The target was an RNA-binding protein from Eubacteriales, or possibly one domain of it.

Target sequence: MKHEFYLKTDFIKLGQLLKAAGITDSGALAKEWIRQGSVTVGGQEETRPGRKIYPGDIIFVDGQEMEEIYVFKGTETEVFSEL

Starting nanobody, numbered sequentially along the chain: QVQLVESGGGLVQAGDSLRLSCAASGRTSYTYAMAWFRQAPGKEREFVAAINLISGSLYYADSVRGRFTISKDNAKNTVNLRMNSLKSEDTAIYYCAAKALELTPDTGRGVPTLYWGQGTQVTVSS

Predicted structure:
Amino acid sequence: MKHEFYLKTDFIKLGQLLKAAGITDSGALAKEWIRQGSVTVGGQEETRPGRKIYPGDIIFVDGQEMEEIYVFKGTETEVFSEL
Amino acid sequence: QVQLVESGGGLVQAGDSLRLSCAASGRTSYTYAMAWFRQAPGKEREFVAAINLISGSLYYADSVRGRFTISKDNAKNTVNLRMNSLKSEDTAIYYCAAKALELTPDTGRGVPTLYWGQGTQVTVSS
Repeated sequence: MKHEFYLKTDFIKLGQLLKAAGITDSGALAKEWIRQGSVTVGGQEETRPGRKIYPGDIIFVDGQEMEEIYVFKGTETEVFSEL
Repeated sequence: QVQLVESGGGLVQAGDSLRLSCAASGRTSYTYAMAWFRQAPGKEREFVAAINLISGSLYYADSVRGRFTISKDNAKNTVNLRMNSLKSEDTAIYYCAAKALELTPDTGRGVPTLYWGQGTQVTVSS
């Protein structure tokens, strides 16, 4: 399943992203999934919940099904209807 | 690399309908939007319609809202533009565009990258 996340700040920590994007309700579960190697950032396994995530990053979460998060800067209109 | 090929352009009369298609091929894994732009003689290229490939949300320029419909055929990896109630001011070269995140080799971070097709002519006569 694919998710979009619009970043209003410079970055978000990976553990916070998994909650904010709706992958899990629980910060503890988010950290556990990251620490056990179920998450990649830009095609590389990431085990640190404090990893900073920036616009352009793509996150994969290998859970019950594969989930993807596309991280953008700005508004949906700016991303999808402007050059 | 994403390759885009438009088809379906032609000469029609005002009030007619026309359907444009855009076939996408190549590395499309991180393509997140497809869109139509157009350029009339002596004018700058302008946005027509777009589809968010993540959510399915649709976007239209005010000049075409209610007359044009963008859609995606998931089975064929194509994006279509159905143009109804065509007017002479719709005459232009119509371009398909795609936006993708291209991962940099060093960081793995996606860079927003815009790809264009070659265009297809639409001419609407009175």

All structures and effects described here came from computational prediction rather than measurement and may not reflect real binding.

## Step 1: I54L

The starting nanobody was the first template, the design that each variant was built on and compared with until a better one replaced it. I54L altered a CDR2 residue that lay against target Lys2, Glu4, Tyr70 and Phe72. For this variant, the interface was predicted to bind about as well as before. Leucine met the same residues, suggesting that the site tolerated a shift in side-chain branching. The template kept Ile54.

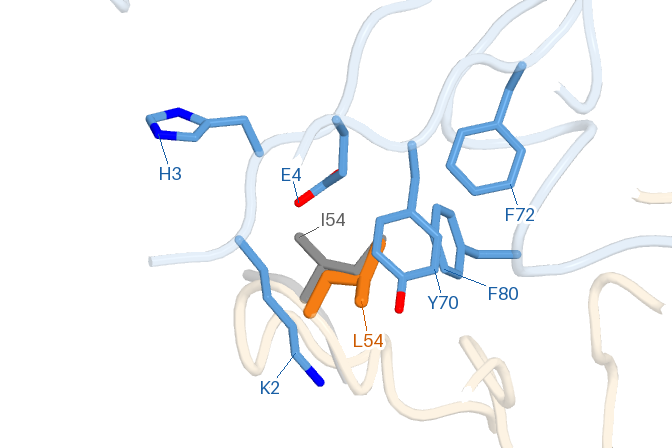
I54L beside target Lys2, Glu4, Tyr70 and Phe72, with the old side chain in gray, the new one in orange and target residues in blue. Each close-up shows one of several predicted models, with close polar atoms joined by dashes; a bond that most other predictions lack is treated as absent in the text.

## Step 2: Y30M and R109Y

Y30M replaced a CDR1 tyrosine that rested on target Ile58, Phe60 and Tyr70. R109Y replaced a CDR3 arginine that formed a salt bridge with target Asp57, contacted Tyr54 and Gly56, and lay near the like-charged Arg51. Modelling the pair suggested much poorer binding, and the nanobody could not be placed reliably. Loss of the aromatic ring, the salt bridge or both may have been responsible. Neither mutation was kept.

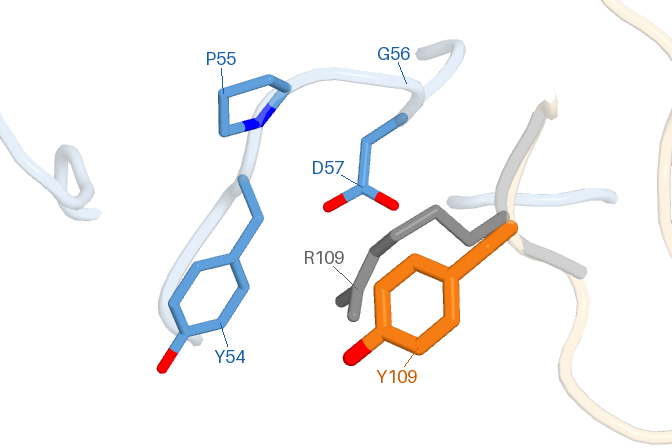
R109Y with target Tyr54, Pro55, Gly56 and Asp57.

## Step 3: S57Y and R109K

S57Y enlarged a CDR2 serine that only grazed target Glu76, and R109K exchanged the arginine paired with target Asp57 for lysine. With both made, recognition of the target was expected to deteriorate sharply. No dependable binding geometry emerged. Lysine retains the charge but lacks the flat guanidinium group, while tyrosine needs far more room than serine, so either could have been at fault. Both were discarded.

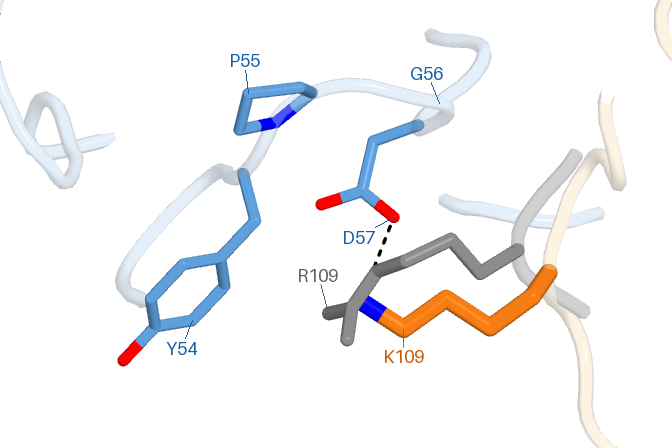
R109K with target Tyr54, Pro55, Gly56 and Asp57.

## Step 4: Y32L

Y32L changed a CDR1 tyrosine nestled against target Phe72, Val79 and Phe80. In this variant, the predicted association with the target was far weaker than in the template. The position of the nanobody became uncertain. Leucine is hydrophobic but shorter and not planar, and probably could not replace a ring among these largely aromatic neighbours. Tyr32 was retained.

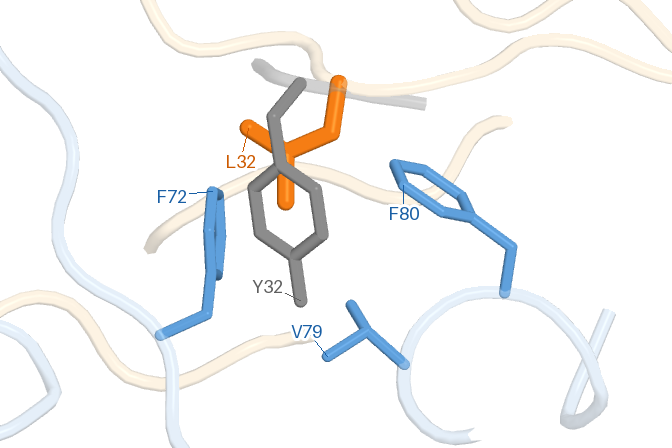
Y32L with target Phe72, Val79 and Phe80.

## Step 5: I54P

I54P placed proline at the CDR2 position touching target Lys2, Glu4, Tyr70 and Phe72. With the template as the baseline, it greatly lowered predicted affinity, and no credible complex was obtained. Proline restricts the backbone and lacks an amide hydrogen, so it may have distorted the loop as well as shortening its reach. The mutation was dropped.

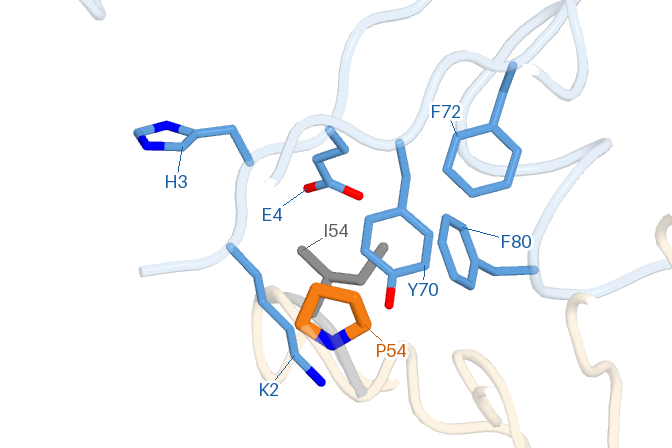
I54P, laid onto the template's pose, with target Lys2, Glu4, Tyr70 and Phe72.

## Step 6: Y30I and Y32L

Y30I and Y32L made two CDR1 tyrosines aliphatic. Tyr30 had covered target Ile58, Phe60 and Tyr70, and Tyr32 had covered Phe72, Val79 and Phe80. For the double variant, the modelled interface bound far worse, with no well-defined pose. Y32L had done the same alone, so the result showed only that Y30I did not rescue it. The template was unchanged.

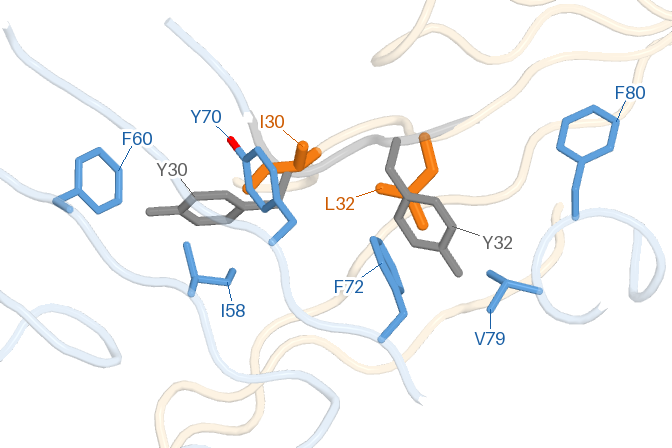
Y30I and Y32L with target Ile58, Phe60, Tyr70, Phe72, Val79 and Phe80.

## Step 7: S57D and L103S

S57D in CDR2 and L103S in CDR3 altered residues in marginal contact with target Glu76 and Ile58, respectively. The calculation suggested much poorer binding. The new aspartate sat near the negative charge of Glu76, Ser103 made no lasting contact, and binder Tyr59 left target Ser81. Charge repulsion and lost hydrophobic surface were both plausible causes and could not be separated. Neither mutation was carried forward.

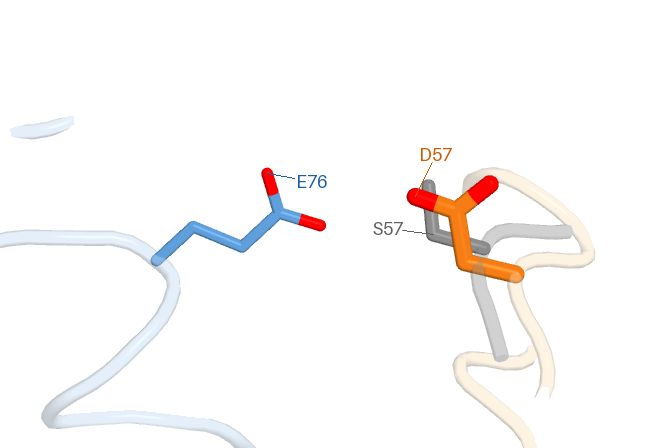
S57D with target Glu76.

## Step 8: N52D

N52D put a negative charge on a CDR2 residue that hydrogen-bonded to target Glu4 and leaned on Phe80. Recognition of the target was predicted to deteriorate. Asp52 still touched Phe80 but lost the hydrogen bond and lay near both Glu4 and Glu76, which probably repelled it. Binder Tyr32, Phe47 and Ile54 also lost contact with target Val79, Ser81 and Phe72, respectively, although Lys99 gained target Leu83. The mutation was not adopted.

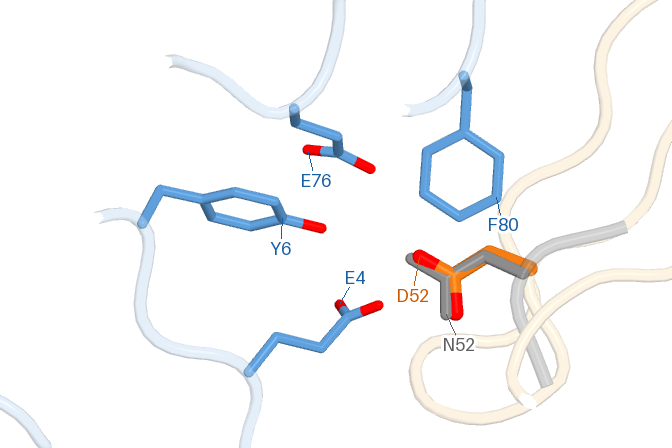
N52D with target Glu4, Tyr6, Glu76 and Phe80.

## Step 9: G110Q

G110Q added a side chain to a CDR3 glycine whose backbone hydrogen-bonded to that of target Gly56. In this variant, computed binding was much weaker than in the template. The hydrogen bond disappeared, Gln110 merely brushed target Pro55, Gly56 and Ile58, and the adjacent binder Arg109 slipped off Gly56. Glycine's small size or flexibility probably allowed the backbones to meet. Gly110 was retained.

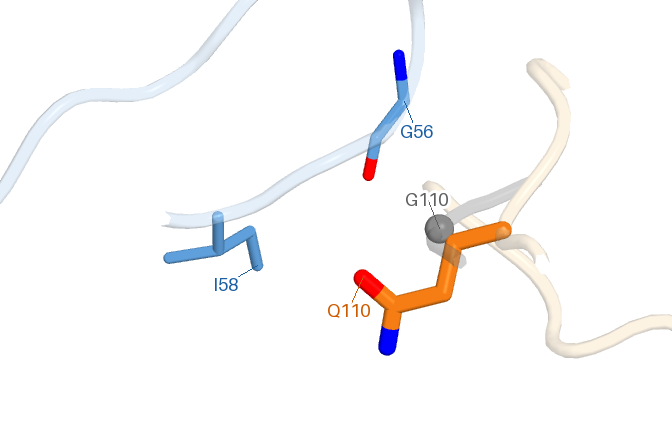
G110Q with target Gly56 and Ile58.

## Step 10: N52V

N52V substituted a small hydrophobic residue for the CDR2 asparagine that contacted target Glu4 and Phe80. Relative to the template, it lowered predicted affinity substantially. Val52 touched Glu76 and Phe80 but gave up the hydrogen bond to Glu4. Binder Tyr30 moved from target Ile58 to Lys2 and Glu4, binder Ser55 bonded to Glu76, and binder Phe47 and Ile54 lost Ser81 and Tyr70, respectively. Valine perhaps offered too little surface to repay the lost bond. It was discarded.

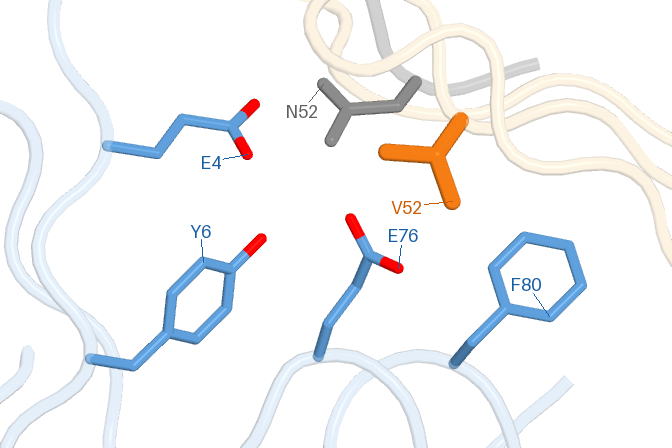
N52V with target Glu4, Tyr6, Glu76 and Phe80.

## Step 11: Y30F and G110L

Y30F removed the hydroxyl from the CDR1 ring lying on target Ile58, Phe60 and Tyr70, while G110L replaced the CDR3 glycine bonded to target Gly56. For this variant, the interface was predicted to bind far worse. Phe30 reached only Tyr70. Leu110 pressed against Gly56 and Ile58 without the backbone hydrogen bond, and binder Leu101 lost Ile58. The missing bond echoed G110Q, though a contribution from Y30F could not be excluded. Neither was kept.

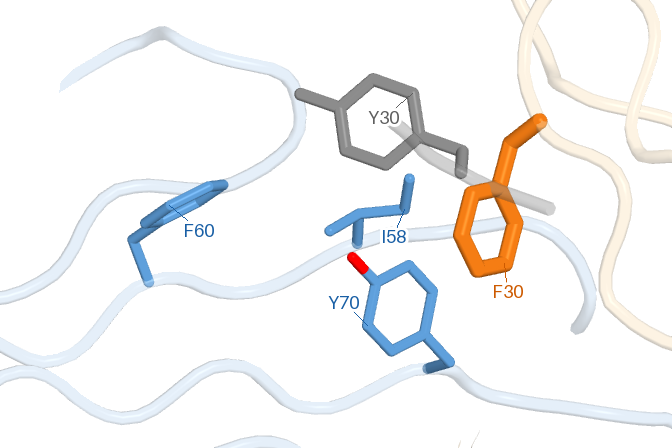
Y30F with target Ile58, Phe60 and Tyr70.

## Step 12: G110L

G110L was next made alone, at the CDR3 glycine paired with the backbone of target Gly56. Modelling suggested much poorer binding and gave no trustworthy placement. This mutation was thus sufficient for a large predicted loss. Since polar glutamine and hydrophobic leucine both fared badly, the obstacle was probably the presence of a side chain. The template stood.

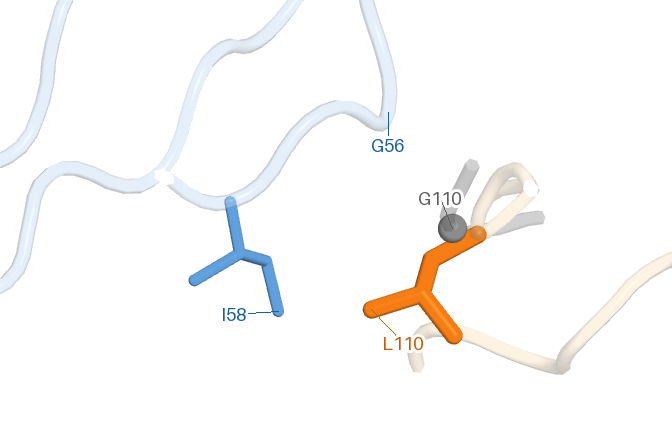
G110L with target Gly56 and Ile58.

## Step 13: N52F

N52F introduced an aromatic ring in place of the CDR2 asparagine that bonded to target Glu4 and touched Phe80. Recognition of the target was expected to improve. Phe52 gave up the hydrogen bond but lay against Glu76, Val79 and Phe80. Binder Phe47 and Ala50 also closed on Phe80, and Ser55 bonded to Glu76. In exchange, binder Tyr32, Phe47 and Ile54 released Phe80, Ser81 and Phe72, respectively. The ring probably buried enough hydrophobic surface to outweigh the lost bond, which valine had not, and it avoided aspartate's charge. This variant became the template.

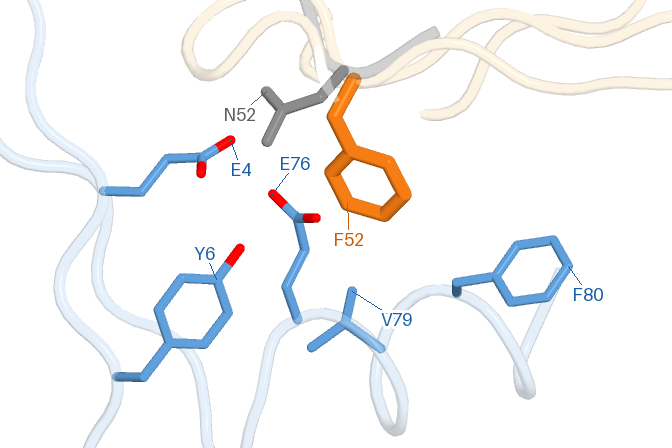
N52F with target Glu4, Tyr6, Glu76, Val79 and Phe80.

## Step 14: Y59F

Y59F deleted the hydroxyl of a CDR2 tyrosine that hydrogen-bonded to target Glu76 and rested on Phe80. In this variant, the predicted association was far weaker than in the new template. The ring stayed on Phe80, but the hydrogen bond was gone and binder Leu101 lost target Ile58. The hydroxyl therefore appeared to be an important partner for the Glu76 carboxylate. Tyr59 was retained.

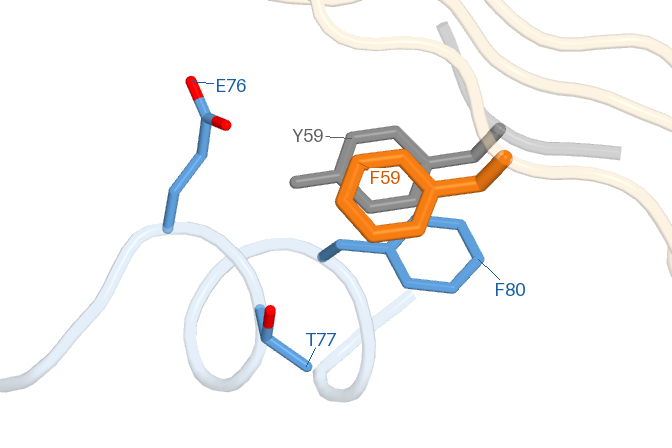
Y59F with target Glu76, Thr77 and Phe80.

## Step 15: G108E and G110R

G108E and G110R gave charged side chains to two CDR3 glycines. Gly108 had skimmed target Gly42, and Gly110 had made the backbone bond to target Gly56. Against the template, the pair sharply lowered computed affinity and left the binding orientation unresolved. This agreed with the earlier replacements of Gly110, although the share due to G108E was unknown. Both were dropped.

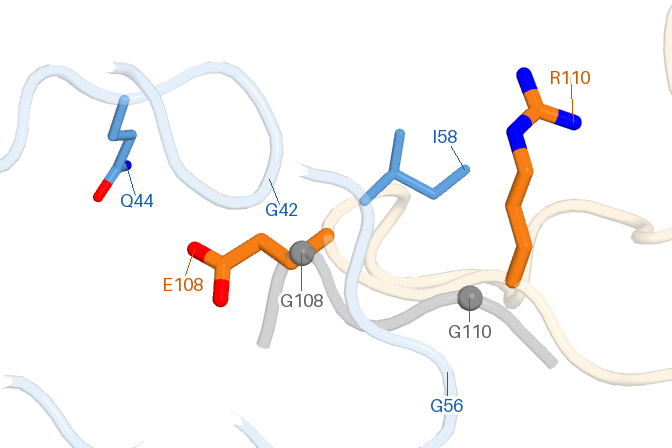
G108E and G110R with target Gly42, Gln44, Gly56 and Ile58.

## Step 16: I54R

I54R put a long, positively charged side chain at the CDR2 position that now contacted target Lys2, Glu4 and Tyr70. For this variant, the interface was predicted to bind better. Arg54 left Tyr70, stayed against Glu4 and hydrogen-bonded to the backbone of Lys2. That bond, perhaps aided by the nearby negative charge of Glu4, may have accounted for the gain. The variant, carrying N52F and I54R, became the template.

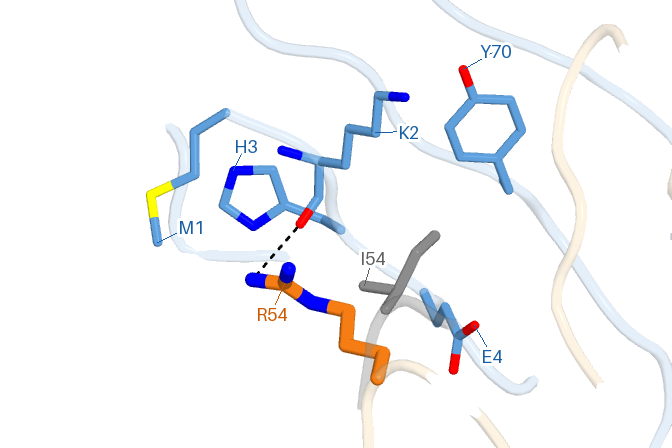
I54R with target Met1, Lys2, His3, Glu4 and Tyr70.

## Step 17: S29D

S29D introduced a carboxylate at a CDR1 serine in light contact with target Tyr70. The model suggested poorer binding. Asp29 only grazed Ile58 and Tyr70, so the contacts did not clearly explain the loss. An unpaired charge beside this hydrophobic surface was one possible cause. Ser29 was retained.

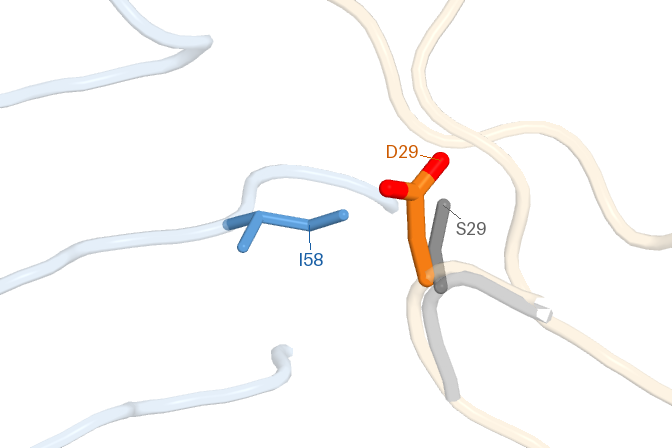
S29D with target Ile58.

## Step 18: A33L

A33L enlarged a CDR1 alanine that had no consistent target contact in the current template. Recognition of the target was expected to continue essentially unaltered. Leu33 reached the target's C-terminal Leu83, as did framework Phe37 and Phe47, and binder Tyr59 gained a hydrogen bond to target Thr77. Binder Lys99 lost Leu83, however, so the gains may have been offset. The template kept Ala33.

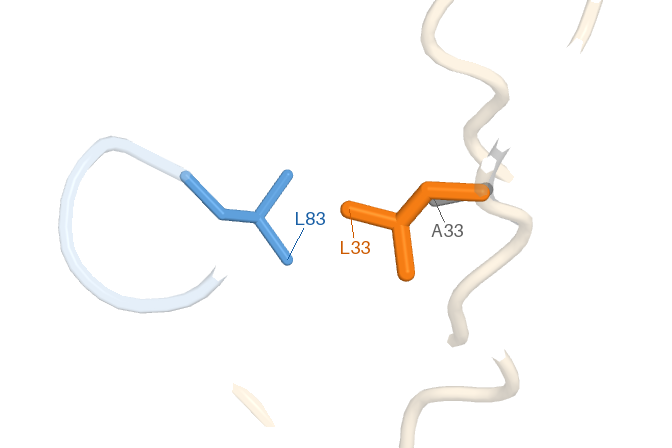
A33L with target Leu83.

## Step 19: A33L and R54I

A33L again enlarged the CDR1 alanine that lacked a stable contact, while R54I restored isoleucine in place of the CDR2 arginine engaging target Lys2 and Glu4. In this variant, predicted binding was stronger than in the template. Leu33 met target Leu83, and Ile54 lay against Lys2, Glu4 and Tyr70. Binder Tyr30 moved from Lys2 and Glu4 back to Ile58, and Ser29 gained backbone hydrogen bonds with Lys2 and Tyr70.

Leu33 had been neutral alongside Arg54, and arginine had outperformed isoleucine alongside Ala33. The benefit thus seemed to depend on the combination, possibly through a better seating of CDR1. Both mutations were kept.

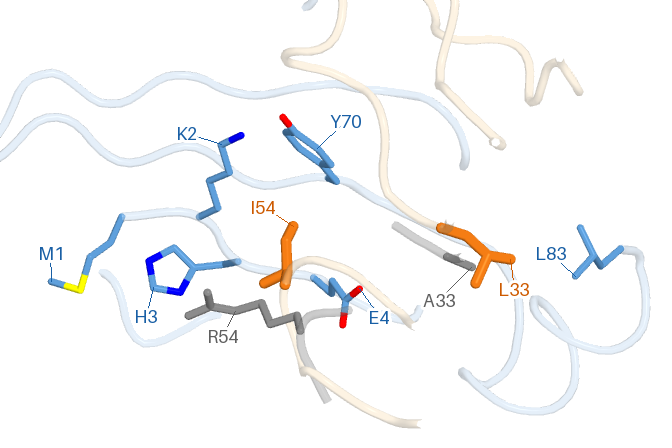
R54I and A33L with target Met1, Lys2, Glu4, Tyr70 and Leu83.

## Final design

The step 19 variant was the best overall. It differed from the start only by A33L and N52F, had a confidently modelled interface and was predicted to bind far better.

Final sequence: QVQLVESGGGLVQAGDSLRLSCAASGRTSYTYLMAWFRQAPGKEREFVAAIFLISGSLYYADSVRGRFTISKDNAKNTVNLRMNSLKSEDTAIYYCAAKALELTPDTGRGVPTLYWGQGTQVTVSS

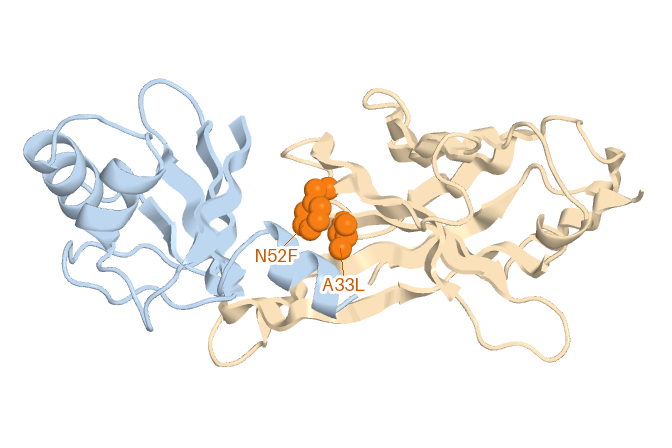
The final complex, with the target in pale blue, the binder in pale orange and side chains differing from the start as orange spheres.

The predictions favored hydrophobic cover for the target's C-terminal helix and tail. Binder Phe52 was the clearest gain, joining Phe47, Ala50 and Tyr59 around target Phe80, while Leu33, Phe37, Phe47 and Lys99 surrounded target Leu83. Target Glu76 was served by hydroxyl donors, notably binder Tyr59, supported by Ser55 and Ser57.

On the target's strands, the modelled interface relied on aromatic and aliphatic side chains, with binder Tyr32 on Phe72, Tyr30 on Ile58, Phe60 and Tyr70, and Leu101 and Leu103 on Ile58. Binder position 54 accepted isoleucine, leucine or arginine depending on context, with isoleucine preferred alongside Leu33. In CDR3, the predictions favored Gly110 for backbone pairing with target Gly56, next to the salt bridge from Arg109 to target Asp57. Tyr30 and Arg109 were never mutated alone, so their individual importance remained uncertain.

The predictions argued against adding a side chain at binder position 110, proline at 54, leucine at 32, valine at 52 and loss of the Tyr59 hydroxyl. They also disfavored aspartate at 29, at 52 near target Glu4 and Glu76, and possibly at 57 beside Glu76.